Variants of an antibody Fv against the trigger factor PPIase domain

The target is the FKBP-type PPIase domain of trigger factor from Nitratiruptor sp.

Target sequence: GDLVVIDFKGTLEDGSEIEGGSAQNFELRLGSGQFIPGFEEQVEGMKKGETKTIEVTFPEDYPNKELAGKKANFEVTLHTIKEKEKI

Starting Fv, with heavy (HC) and light (LC) chains each numbered sequentially: VH: EVQLVESGGGLVQPGGSLRLSCAASGYSFSEMNIHWVRQAPGKGLEWVGMIAVRYGYTRFNPNFKDRFTISADTSKNTAYLQMNSLRAEDTAVYYCATDLHFIRFLQYWGQGTLVTVSS VL: DIQMTQSPSSLSASVGDRVTITCKSSQSLYLRSYKNNALAWYQQKPGKAPKLLIYWANKLESGVPSRFSGSGSGTDFTLTISSLQPEDFATYYCQQAYRELLTFGQGTKVEIK

The predicted pose of the binder on its target:
């Protein structure tokens, strides 16, 4: 449950932008389910200042048919860890 | 097609307990974010809380935090709302709903189940 | 928490009328990260669950008739029905998703004469 501040930019394999898939200085609580499966796990463990390309695949049964089953790449920059969840 | 079906509502005495179920289909249950929203007779909508099933992450409206819990059983594709220490003001139709990630807009809703708290 | 106030609480209108419902939040719903407002509109017919109409303040959900539109930014938002139809008899709710604690407006009941 850390609260992190990230930039992210998501694109499909054909280079098209993903609606709602790009932001700057976004506050994300890790584990909150705000992102599609696989995204939040890959942000977990990133260090302050790190930029990483995260690859995720939308579930085959995802309700948005234009995205279902498609692979996406997210360029993510971690700026800050604002809160750490207690152990 | 995402479908949500609530069950478990009924008549219960003040101080009693009741567990509501939200059976989900049409999308991988483990990846769902399930919200509970209630509506007292003749009143508006009130958010109760949510669970991100994959992570077991929960959040509650502070008004319910000490009396209500939310859980999920992936083997049954079902989320639960456990309500304890019920009061007359908890009488409402209880809906489950799901968001589609990125932002908490509630796209799919169940039909609701009625809970009546009365002696 | 973020308070959401709708106006009017109820209204009566004739088929074909233009109907406007407003929603005011106690603080801005504009998310700089998304360059967009965390506001949705729902329609609820008697005895039925709410149905999402508008998301991100002005985007029409799939399958929703084009006579519905949303507008506004910051703290002031409007739902417009350009030509009221008999099936639009319902209660309408706004909802903010700026905070994790989701809150709804109190509702606006639309009655058709």
């Amino acid at each position: 449950g850390d609260l992190v501040v990230i930039d992210f930019k998501g694109t499909l394999e054909d280079g098209s932008e993903i609606e709602g898939g790009s932001a700057q200085n976004f506050e994300l609580r890790l584990g909150s389910g705000q992102f599609i499966p696989g995204f939040e796990e890959q942000v977990e463990g990133m260090k302050k200042g790190e930029t990483k390309t995260i690859e995720v695949t939308f579930p085959e049964d995802y309700p948005n048919k234009e995205l279902a089953g498609k692979k996406a790449n997210f360029e993510v920059t971690l700026h800050t860890i604002k809160e750490k969840e207690k152990i | 097609e995402v479908q949500l079906v609530e069950s478990g509502g009924g008549l219960v005495q003040p101080g009693g307990s009741l567990r509501l179920s939200c059976a989900a289909s049409g999308y991988s249950f483990s990846e769902m974010n399930i919200h509970w929203v209630r509506q007292a007779p003749g009143k508006g909508l009130e958010w109760v809380g949510m669970i991100a099933v994959r992570y077991g992450y929960t959040r509650f409206n502070p008004n319910f935090k000490d009396r209500f819990t939310i859980s999920a059983d992936t083997s049954k594709n079902t989320a639960y709302l456990q309500m304890n220490s019920l009061r007359a003001e908890d009488t409402a139709v209880y809906y489950c709903a799901t968001d589609l990630h990125f932002i908490r807009f509630l796209q799919y809703w169940g039909q609701g189940t009625l809970v009546t708290v009365s002696s | 928490d973020i308070q959401m106030t709708q106006s009017p609480s109820s209204l009566s209108a004739s088929v074909g009328d233009r109907v406007t419902i407003t929603c005011k939040s106690s603080q801005s719903l504009y998310l700089r990260s998304y360059k967009n407002n965390a506001l949705a509109w729902y329609q609820q017919k008697p005895g039925k669950a709410p149905k999402l109409l508008i998301y991100w303040a002005n985007k029409l959900e799939s399958g929703v008739p084009s006579r519905f539109s949303g507008s506004g930014s910051g703290t002031d938002f409007t739902l417009t029905i350009s030509s009221l139809q008999p099936e639009d008899f319902a209660t309408y709710y706004c909802q903010q998703a700026y905070r994790e604690l989701l809150t709804f407006g109190q509702g606006t009941k639309v009655e058709i004469k």

All structures and effects on binding described here come from computed models of the complex, not from measurements.

The first design combines HC Tyr27Phe, Asn33Tyr and Arg54Thr. In the starting Fv, HC Tyr27 lies against target Pro59, Asp61, Tyr62 and Pro63, HC Asn33 hydrogen-bonds to the target Gly33 backbone, and HC Arg54 touches target Pro37 and pairs with Glu41. Together the changes seem to hurt predicted binding, so the start remains the working design. No reliable pose emerges, and no single change can be blamed.

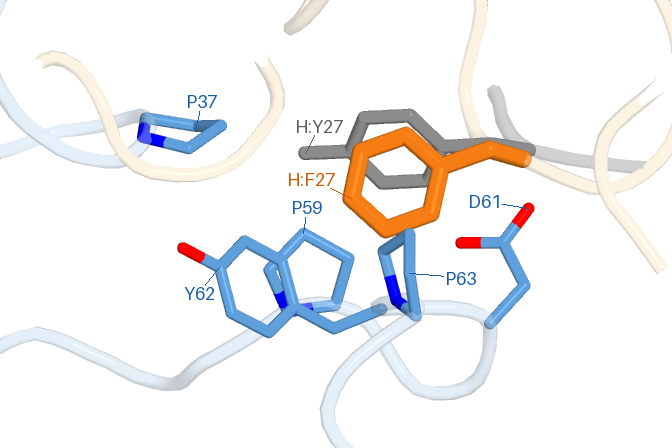
HC Tyr27Phe, overlaid on the earlier pose near target Pro59, Tyr62 and Pro63, with the old side chain gray, the new one orange and target residues blue. Dashes in these pictures mark polar contacts in a single prediction; the discussion ignores those that don't recur across predictions.

HC Arg54Gln alters only the arginine that forms the salt bridge with target Glu41. With this change, predicted binding goes down. The Fv cannot be placed with confidence, but loss of the positive charge is a plausible cause.

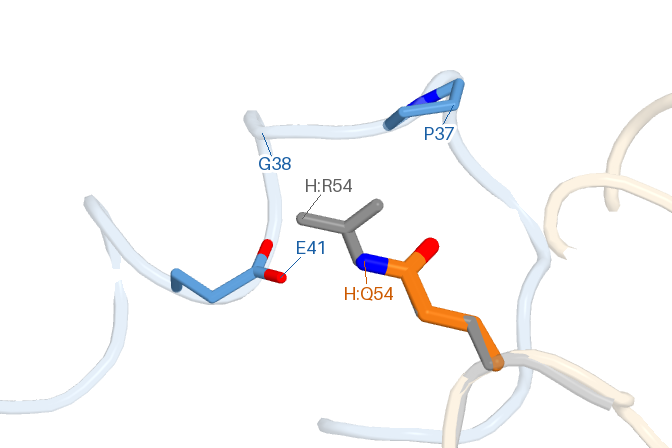
HC Arg54Gln, overlaid on the earlier pose near target Pro37 and Glu41.

HC Tyr27Leu, HC Tyr55Arg and LC Tyr34Trp replace three tyrosines. The first rests on the target loop around Tyr62, the second hydrogen-bonds to target Glu41, and the third touches target Gly20 and Phe26. The set is predicted to make the Fv bind worse. The pose is uncertain, and the three effects cannot be separated.

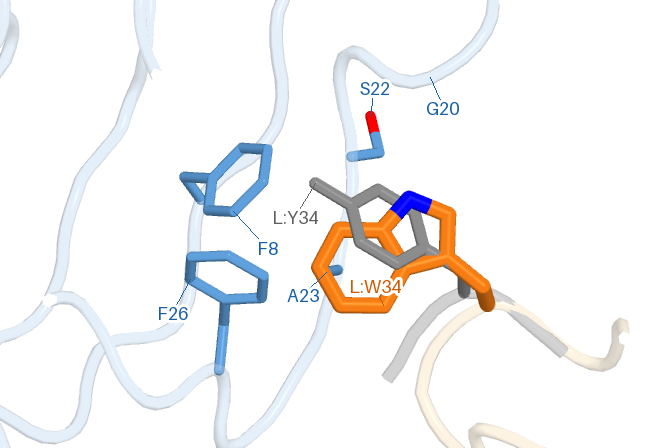
LC Tyr34Trp, overlaid on the earlier pose near target Gly20 and Phe26.

LC Tyr34Thr removes the ring that meets target Gly20 and Phe26. In its presence, modelled binding appears unaffected, and the change is not kept. The threonine touches target Ser22, and the pose shifts, moving HC Asn33 from target Gly33 to Gln34. The ring therefore seems dispensable.

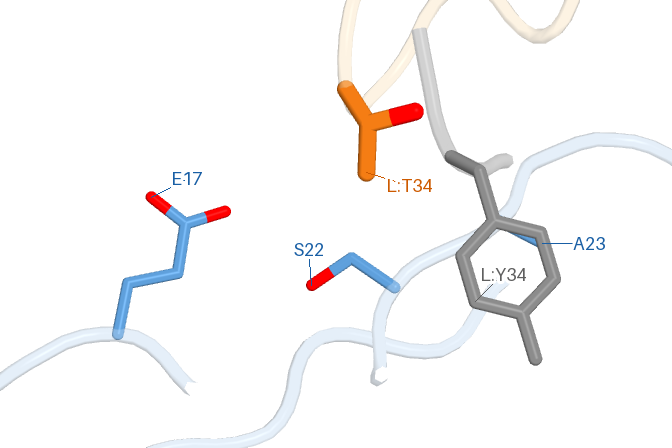
LC Tyr34Thr near target Ser22 and Ala23, with the earlier Fv overlaid on the new pose.

The next design joins HC Tyr27Phe and Tyr55Gln, at the tyrosines facing target Tyr62 and Glu41, with HC Phe102Gln, at a ring touching target Gly20, Gly21, Phe35 and Ile36. The Fv ends up binding worse in the prediction. Lost aromatic packing may contribute, but there is no dependable structure to show it.

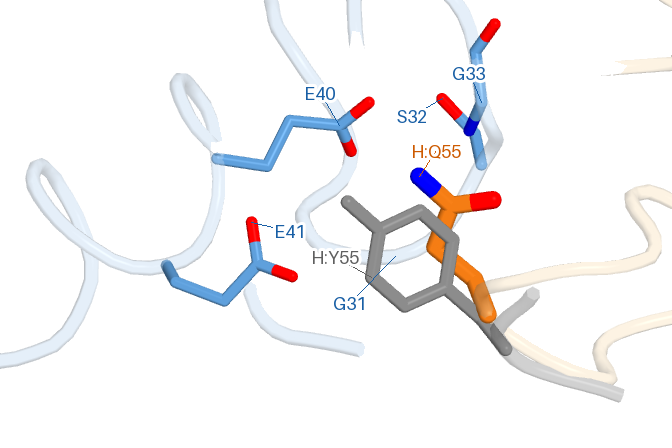
HC Tyr55Gln, overlaid on the earlier pose near target Gly33, Glu40 and Glu41.

HC Phe102Leu puts a smaller hydrophobic group in place of that ring. It seems not to matter for predicted binding, and phenylalanine stays. Leucine retains the contact with target Phe35 and a backbone hydrogen bond to Gln34, which may suffice in this pose.

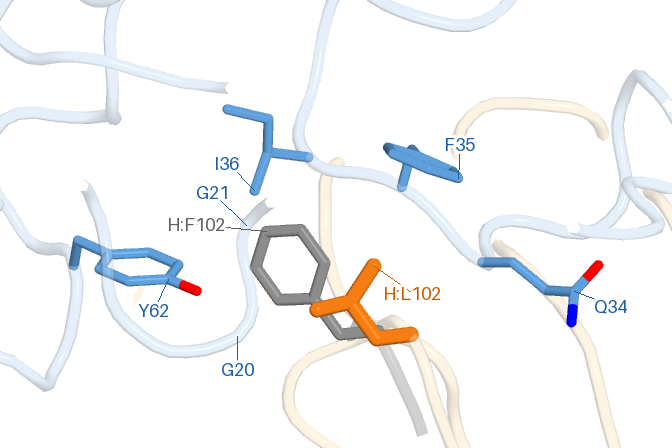
HC Phe102Leu beside target Gln34, Phe35 and Ile36.

HC Arg104Tyr replaces a side chain that hydrogen-bonds to the target Ser32 backbone. When this change is made, predicted binding drops. No clear pose results, though a rigid ring may be unable to reproduce arginine's reach.

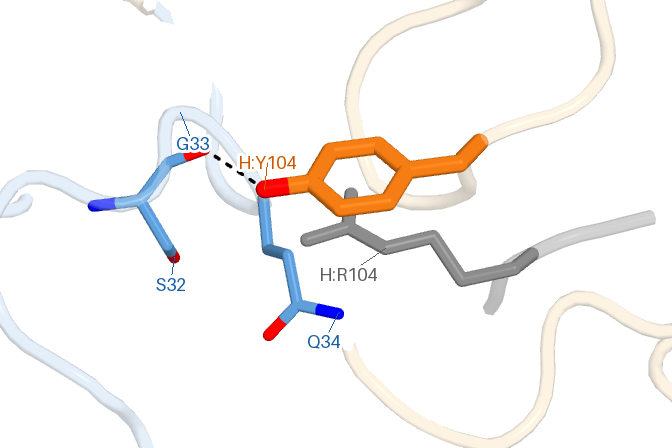
HC Arg104Tyr beside target Ser32, Gly33 and Gln34.

HC Tyr57His alters a ring lying against target Arg29, Gly31 and Ser32. The change makes the Fv a poorer binder in the model. Its placement is doubtful, but the smaller, more polar imidazole probably covers this surface less well.

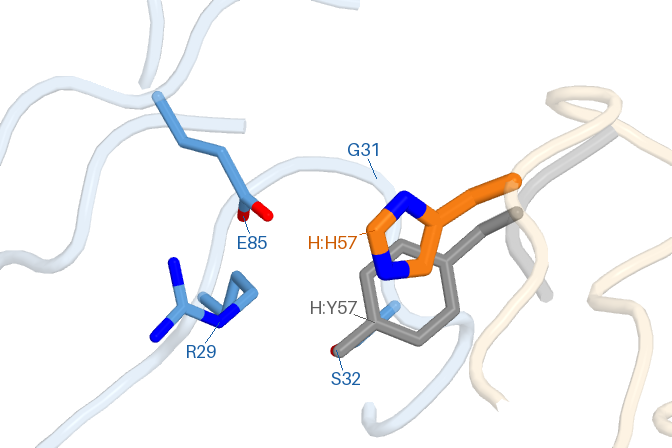
HC Tyr57His beside target Arg29, Gly31 and Ser32.

HC Arg104Gln offers a neutral hydrogen-bond donor in place of the arginine that reaches target Ser32. With glutamine present, predicted binding appears diminished, and the pose is unresolved. Taken with the tyrosine result, this suggests a need for arginine's length or charge.

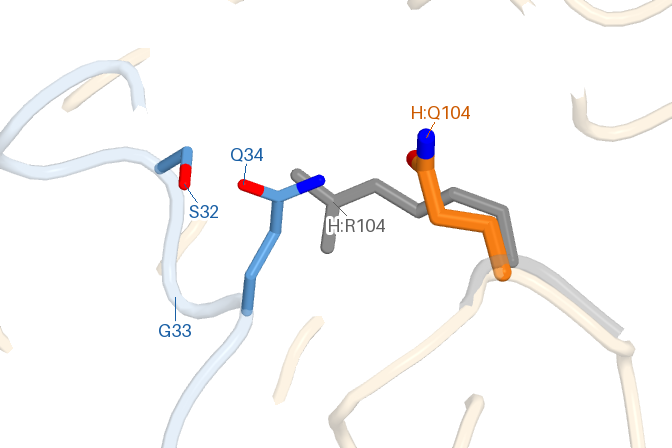
HC Arg104Gln beside target Ser32, Gly33 and Gln34.

HC Glu31Tyr, HC Ile103His and LC Arg32Ser are made together, still on the starting Fv. HC Glu31 touches target Pro37, while the other two have no steady contact. The Fv ends up with far better predicted binding and becomes the working design. HC Tyr31 spans target Pro37 and Pro59, HC His103 grazes target Gly20 and Phe26, and LC Ser32 just reaches target Gln24. The pose also shifts, bringing HC Asn33 and Met50 onto target Gln34. Aromatic rings pack well against proline, which offers one explanation, but none of the three changes is tested alone.

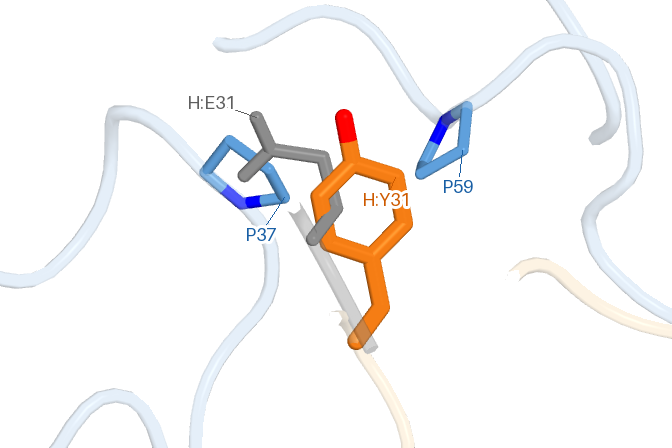
HC Glu31Tyr beside target Pro37 and Pro59.

HC His101Phe changes a residue that now hydrogen-bonds to the target Gln34 backbone and lies against Gln34, Phe35, Ile36 and Tyr62. It seems to hurt predicted binding severely. Phenylalanine keeps the last three contacts but loses both interactions with Gln34, suggesting that the site needs a polar ring nitrogen as well as bulk.

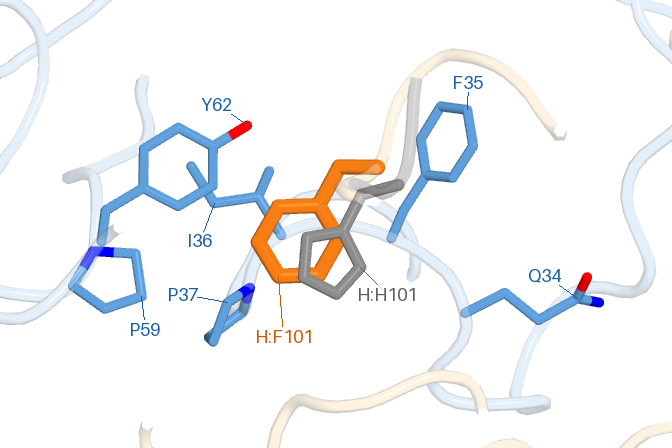
HC His101Phe beside target Gln34, Phe35, Ile36 and Tyr62.

LC Arg99Tyr removes an arginine that pairs with target Glu27 but also sits close to target Lys82. With this change, predicted binding goes up, and it joins the working design. Tyrosine rests against Glu27. Relief of the repulsion from Lys82, together with this packing, may outweigh the lost salt bridge.

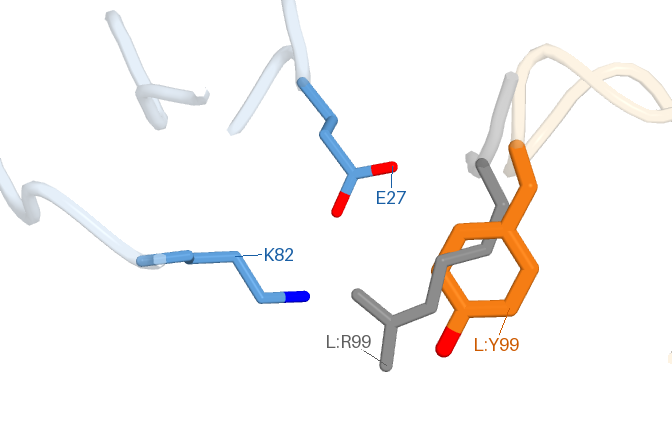
LC Arg99Tyr beside target Glu27 and Lys82.

HC Ser28Thr adds a methyl group to a residue whose backbone and side chain both hydrogen-bond to target Asp61. The Fv is predicted to bind no differently, and serine stays. Both bonds persist, presumably because threonine supplies an equivalent hydroxyl.

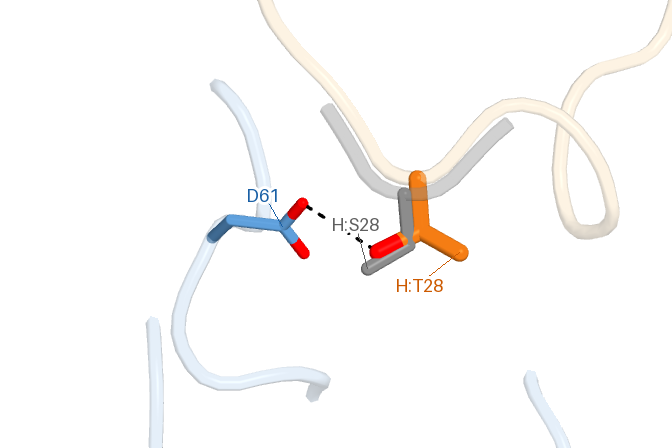
HC Ser28Thr beside target Asp61.

HC Ser28Thr is next combined with HC Arg54Tyr and LC Tyr34Pro. The serine bonds to target Asp61, the arginine meets target Pro37 and Glu41, and the tyrosine now touches target Gln24. In the presence of all three changes, modelled binding appears reduced. The Asp61 bonds survive, but HC Tyr54 only brushes target Gly33, and LC Pro34 scarcely reaches target Ser22 and Ala23. Neighbouring LC Ser33 also rearranges its bonds to target Gln24. The lost salt bridge is a likely contributor, although the proline may share responsibility.

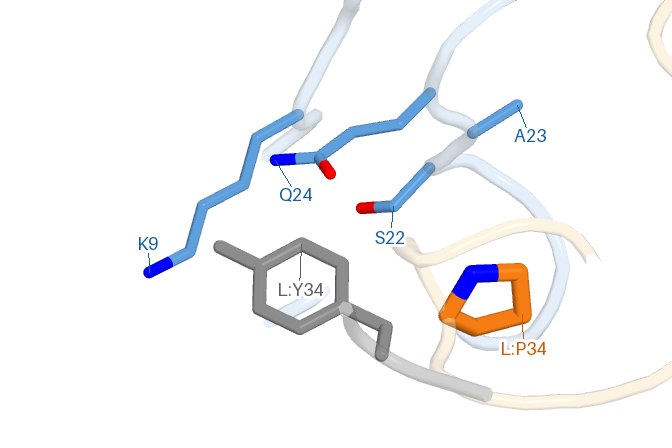
LC Tyr34Pro beside target Ser22, Ala23 and Gln24.

HC Phe102Ile replaces a ring that now sits among target Phe8, Phe35, Ile36, Phe39, Phe58 and Phe74. The Fv ends up binding worse in the model. Isoleucine touches only Ile36 and is probably too short to fill this aromatic pocket. The earlier tolerance of leucine comes from a pose in which the ring does not reach most of these residues.

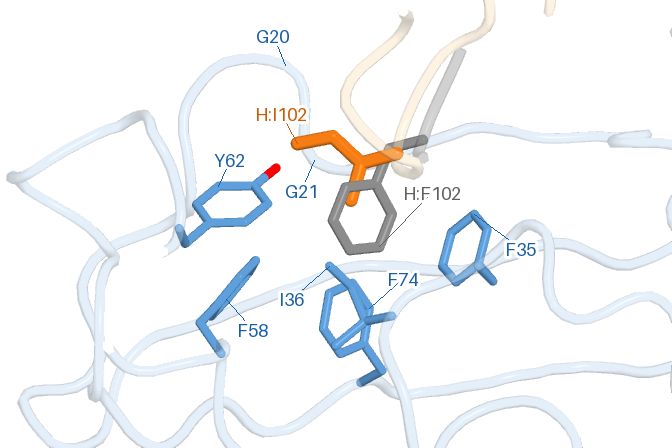
HC Phe102Ile beside target Phe35, Ile36, Phe58 and Phe74.

LC Tyr34His substitutes a smaller ring for the one lying against target Gln24. It seems to help predicted binding and is carried forward. Histidine makes only a glancing contact with Gln24, so the contacts do not explain the gain.

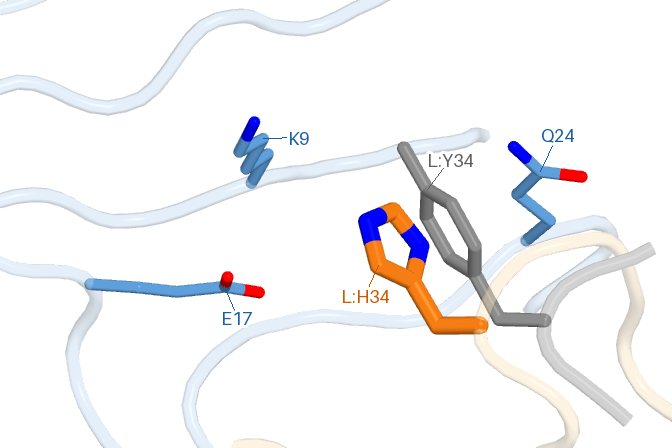
LC Tyr34His near target Lys9, Glu17 and Gln24.

HC Arg54Tyr is then made alone. In the working design, the arginine touches target Gly33 and Pro37, hydrogen-bonds to the Phe35 backbone and forms a salt bridge with Glu40. When it is replaced, predicted binding falls sharply. Tyrosine keeps only the Pro37 contact, and the pose shifts, returning HC Asn33 from target Gln34 to Gly33. As with glutamine, a neutral side chain seems unable to replace the guanidinium beside this acidic patch.

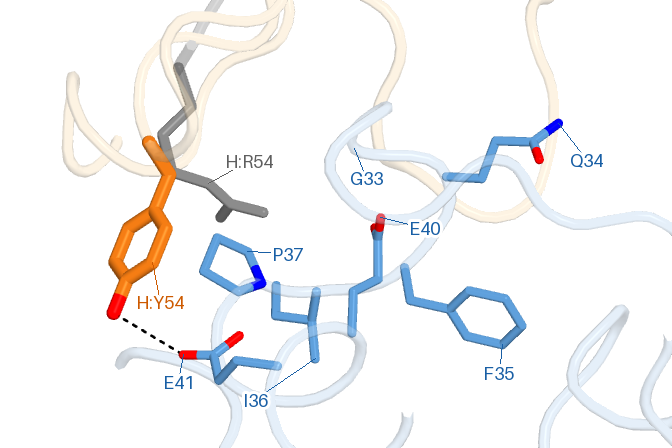
HC Arg54Tyr beside target Phe35, Pro37, Glu40 and Glu41.

HC Tyr57Leu removes the ring now covering target Arg29, Ser32 and Gln34. The change is predicted to make the Fv bind far worse. Leucine touches only target Gly31, HC His101 loses its bond to target Gln34, and HC Arg59 comes close to the like-charged target Arg29. Together with the histidine result, this suggests that the site needs tyrosine's broad face.

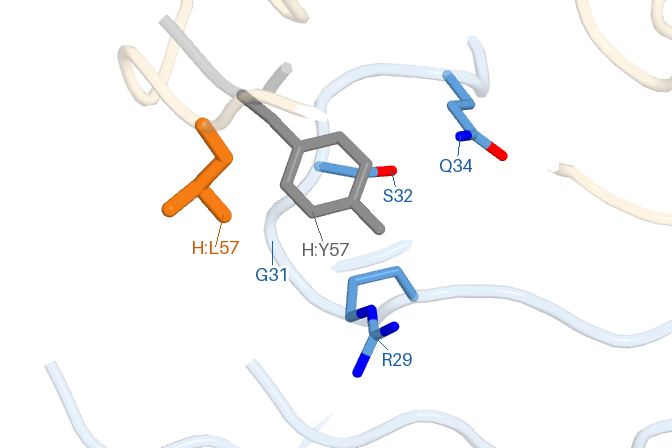
HC Tyr57Leu beside target Arg29, Gly31, Ser32 and Gln34.

The best design overall carries HC Glu31Tyr and Ile103His with LC Arg32Ser, Tyr34His and Arg99Tyr. Its interface is modelled with confidence, and it is predicted to bind far better than the start.

Final sequence: VH: EVQLVESGGGLVQPGGSLRLSCAASGYSFSYMNIHWVRQAPGKGLEWVGMIAVRYGYTRFNPNFKDRFTISADTSKNTAYLQMNSLRAEDTAVYYCATDLHFHRFLQYWGQGTLVTVSS VL: DIQMTQSPSSLSASVGDRVTITCKSSQSLYLSSHKNNALAWYQQKPGKAPKLLIYWANKLESGVPSRFSGSGSGTDFTLTISSLQPEDFATYYCQQAYYELLTFGQGTKVEIK

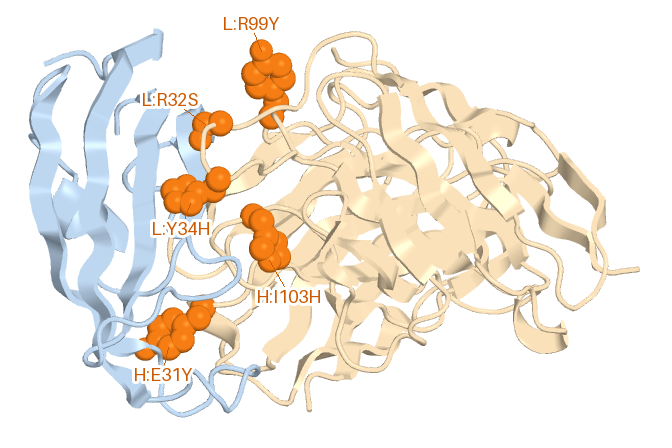
The final complex, with the target pale blue, the Fv pale orange and side chains that differ from the start shown as orange spheres.

The predictions favor a binder that surrounds the target stretch from Ser32 to Pro37. They call for phenylalanine at HC 102 to fill the aromatic pocket, histidine at HC 101 to bond to the target Gln34 backbone, and tyrosine at HC 57 to cover target Arg29 and Ser32. Arginine is preferred at HC 54, beside target Glu40 and Glu41, and at HC 104, where it bonds to target Gln34 and the Glu27 backbone. Tyrosines at HC 27 and 31 cover the target's prolines, although neither is tested alone, and either serine or threonine at HC 28 suits target Asp61.

On the light chain, the models favor histidine at LC 34 and tyrosine over arginine at LC 99, near target Lys82. They argue against neutralizing HC Arg54 or Arg104, removing the hydrogen-bonding group at HC 101, and shrinking the ring at HC 57 or, once it is seated in the pocket, at HC 102.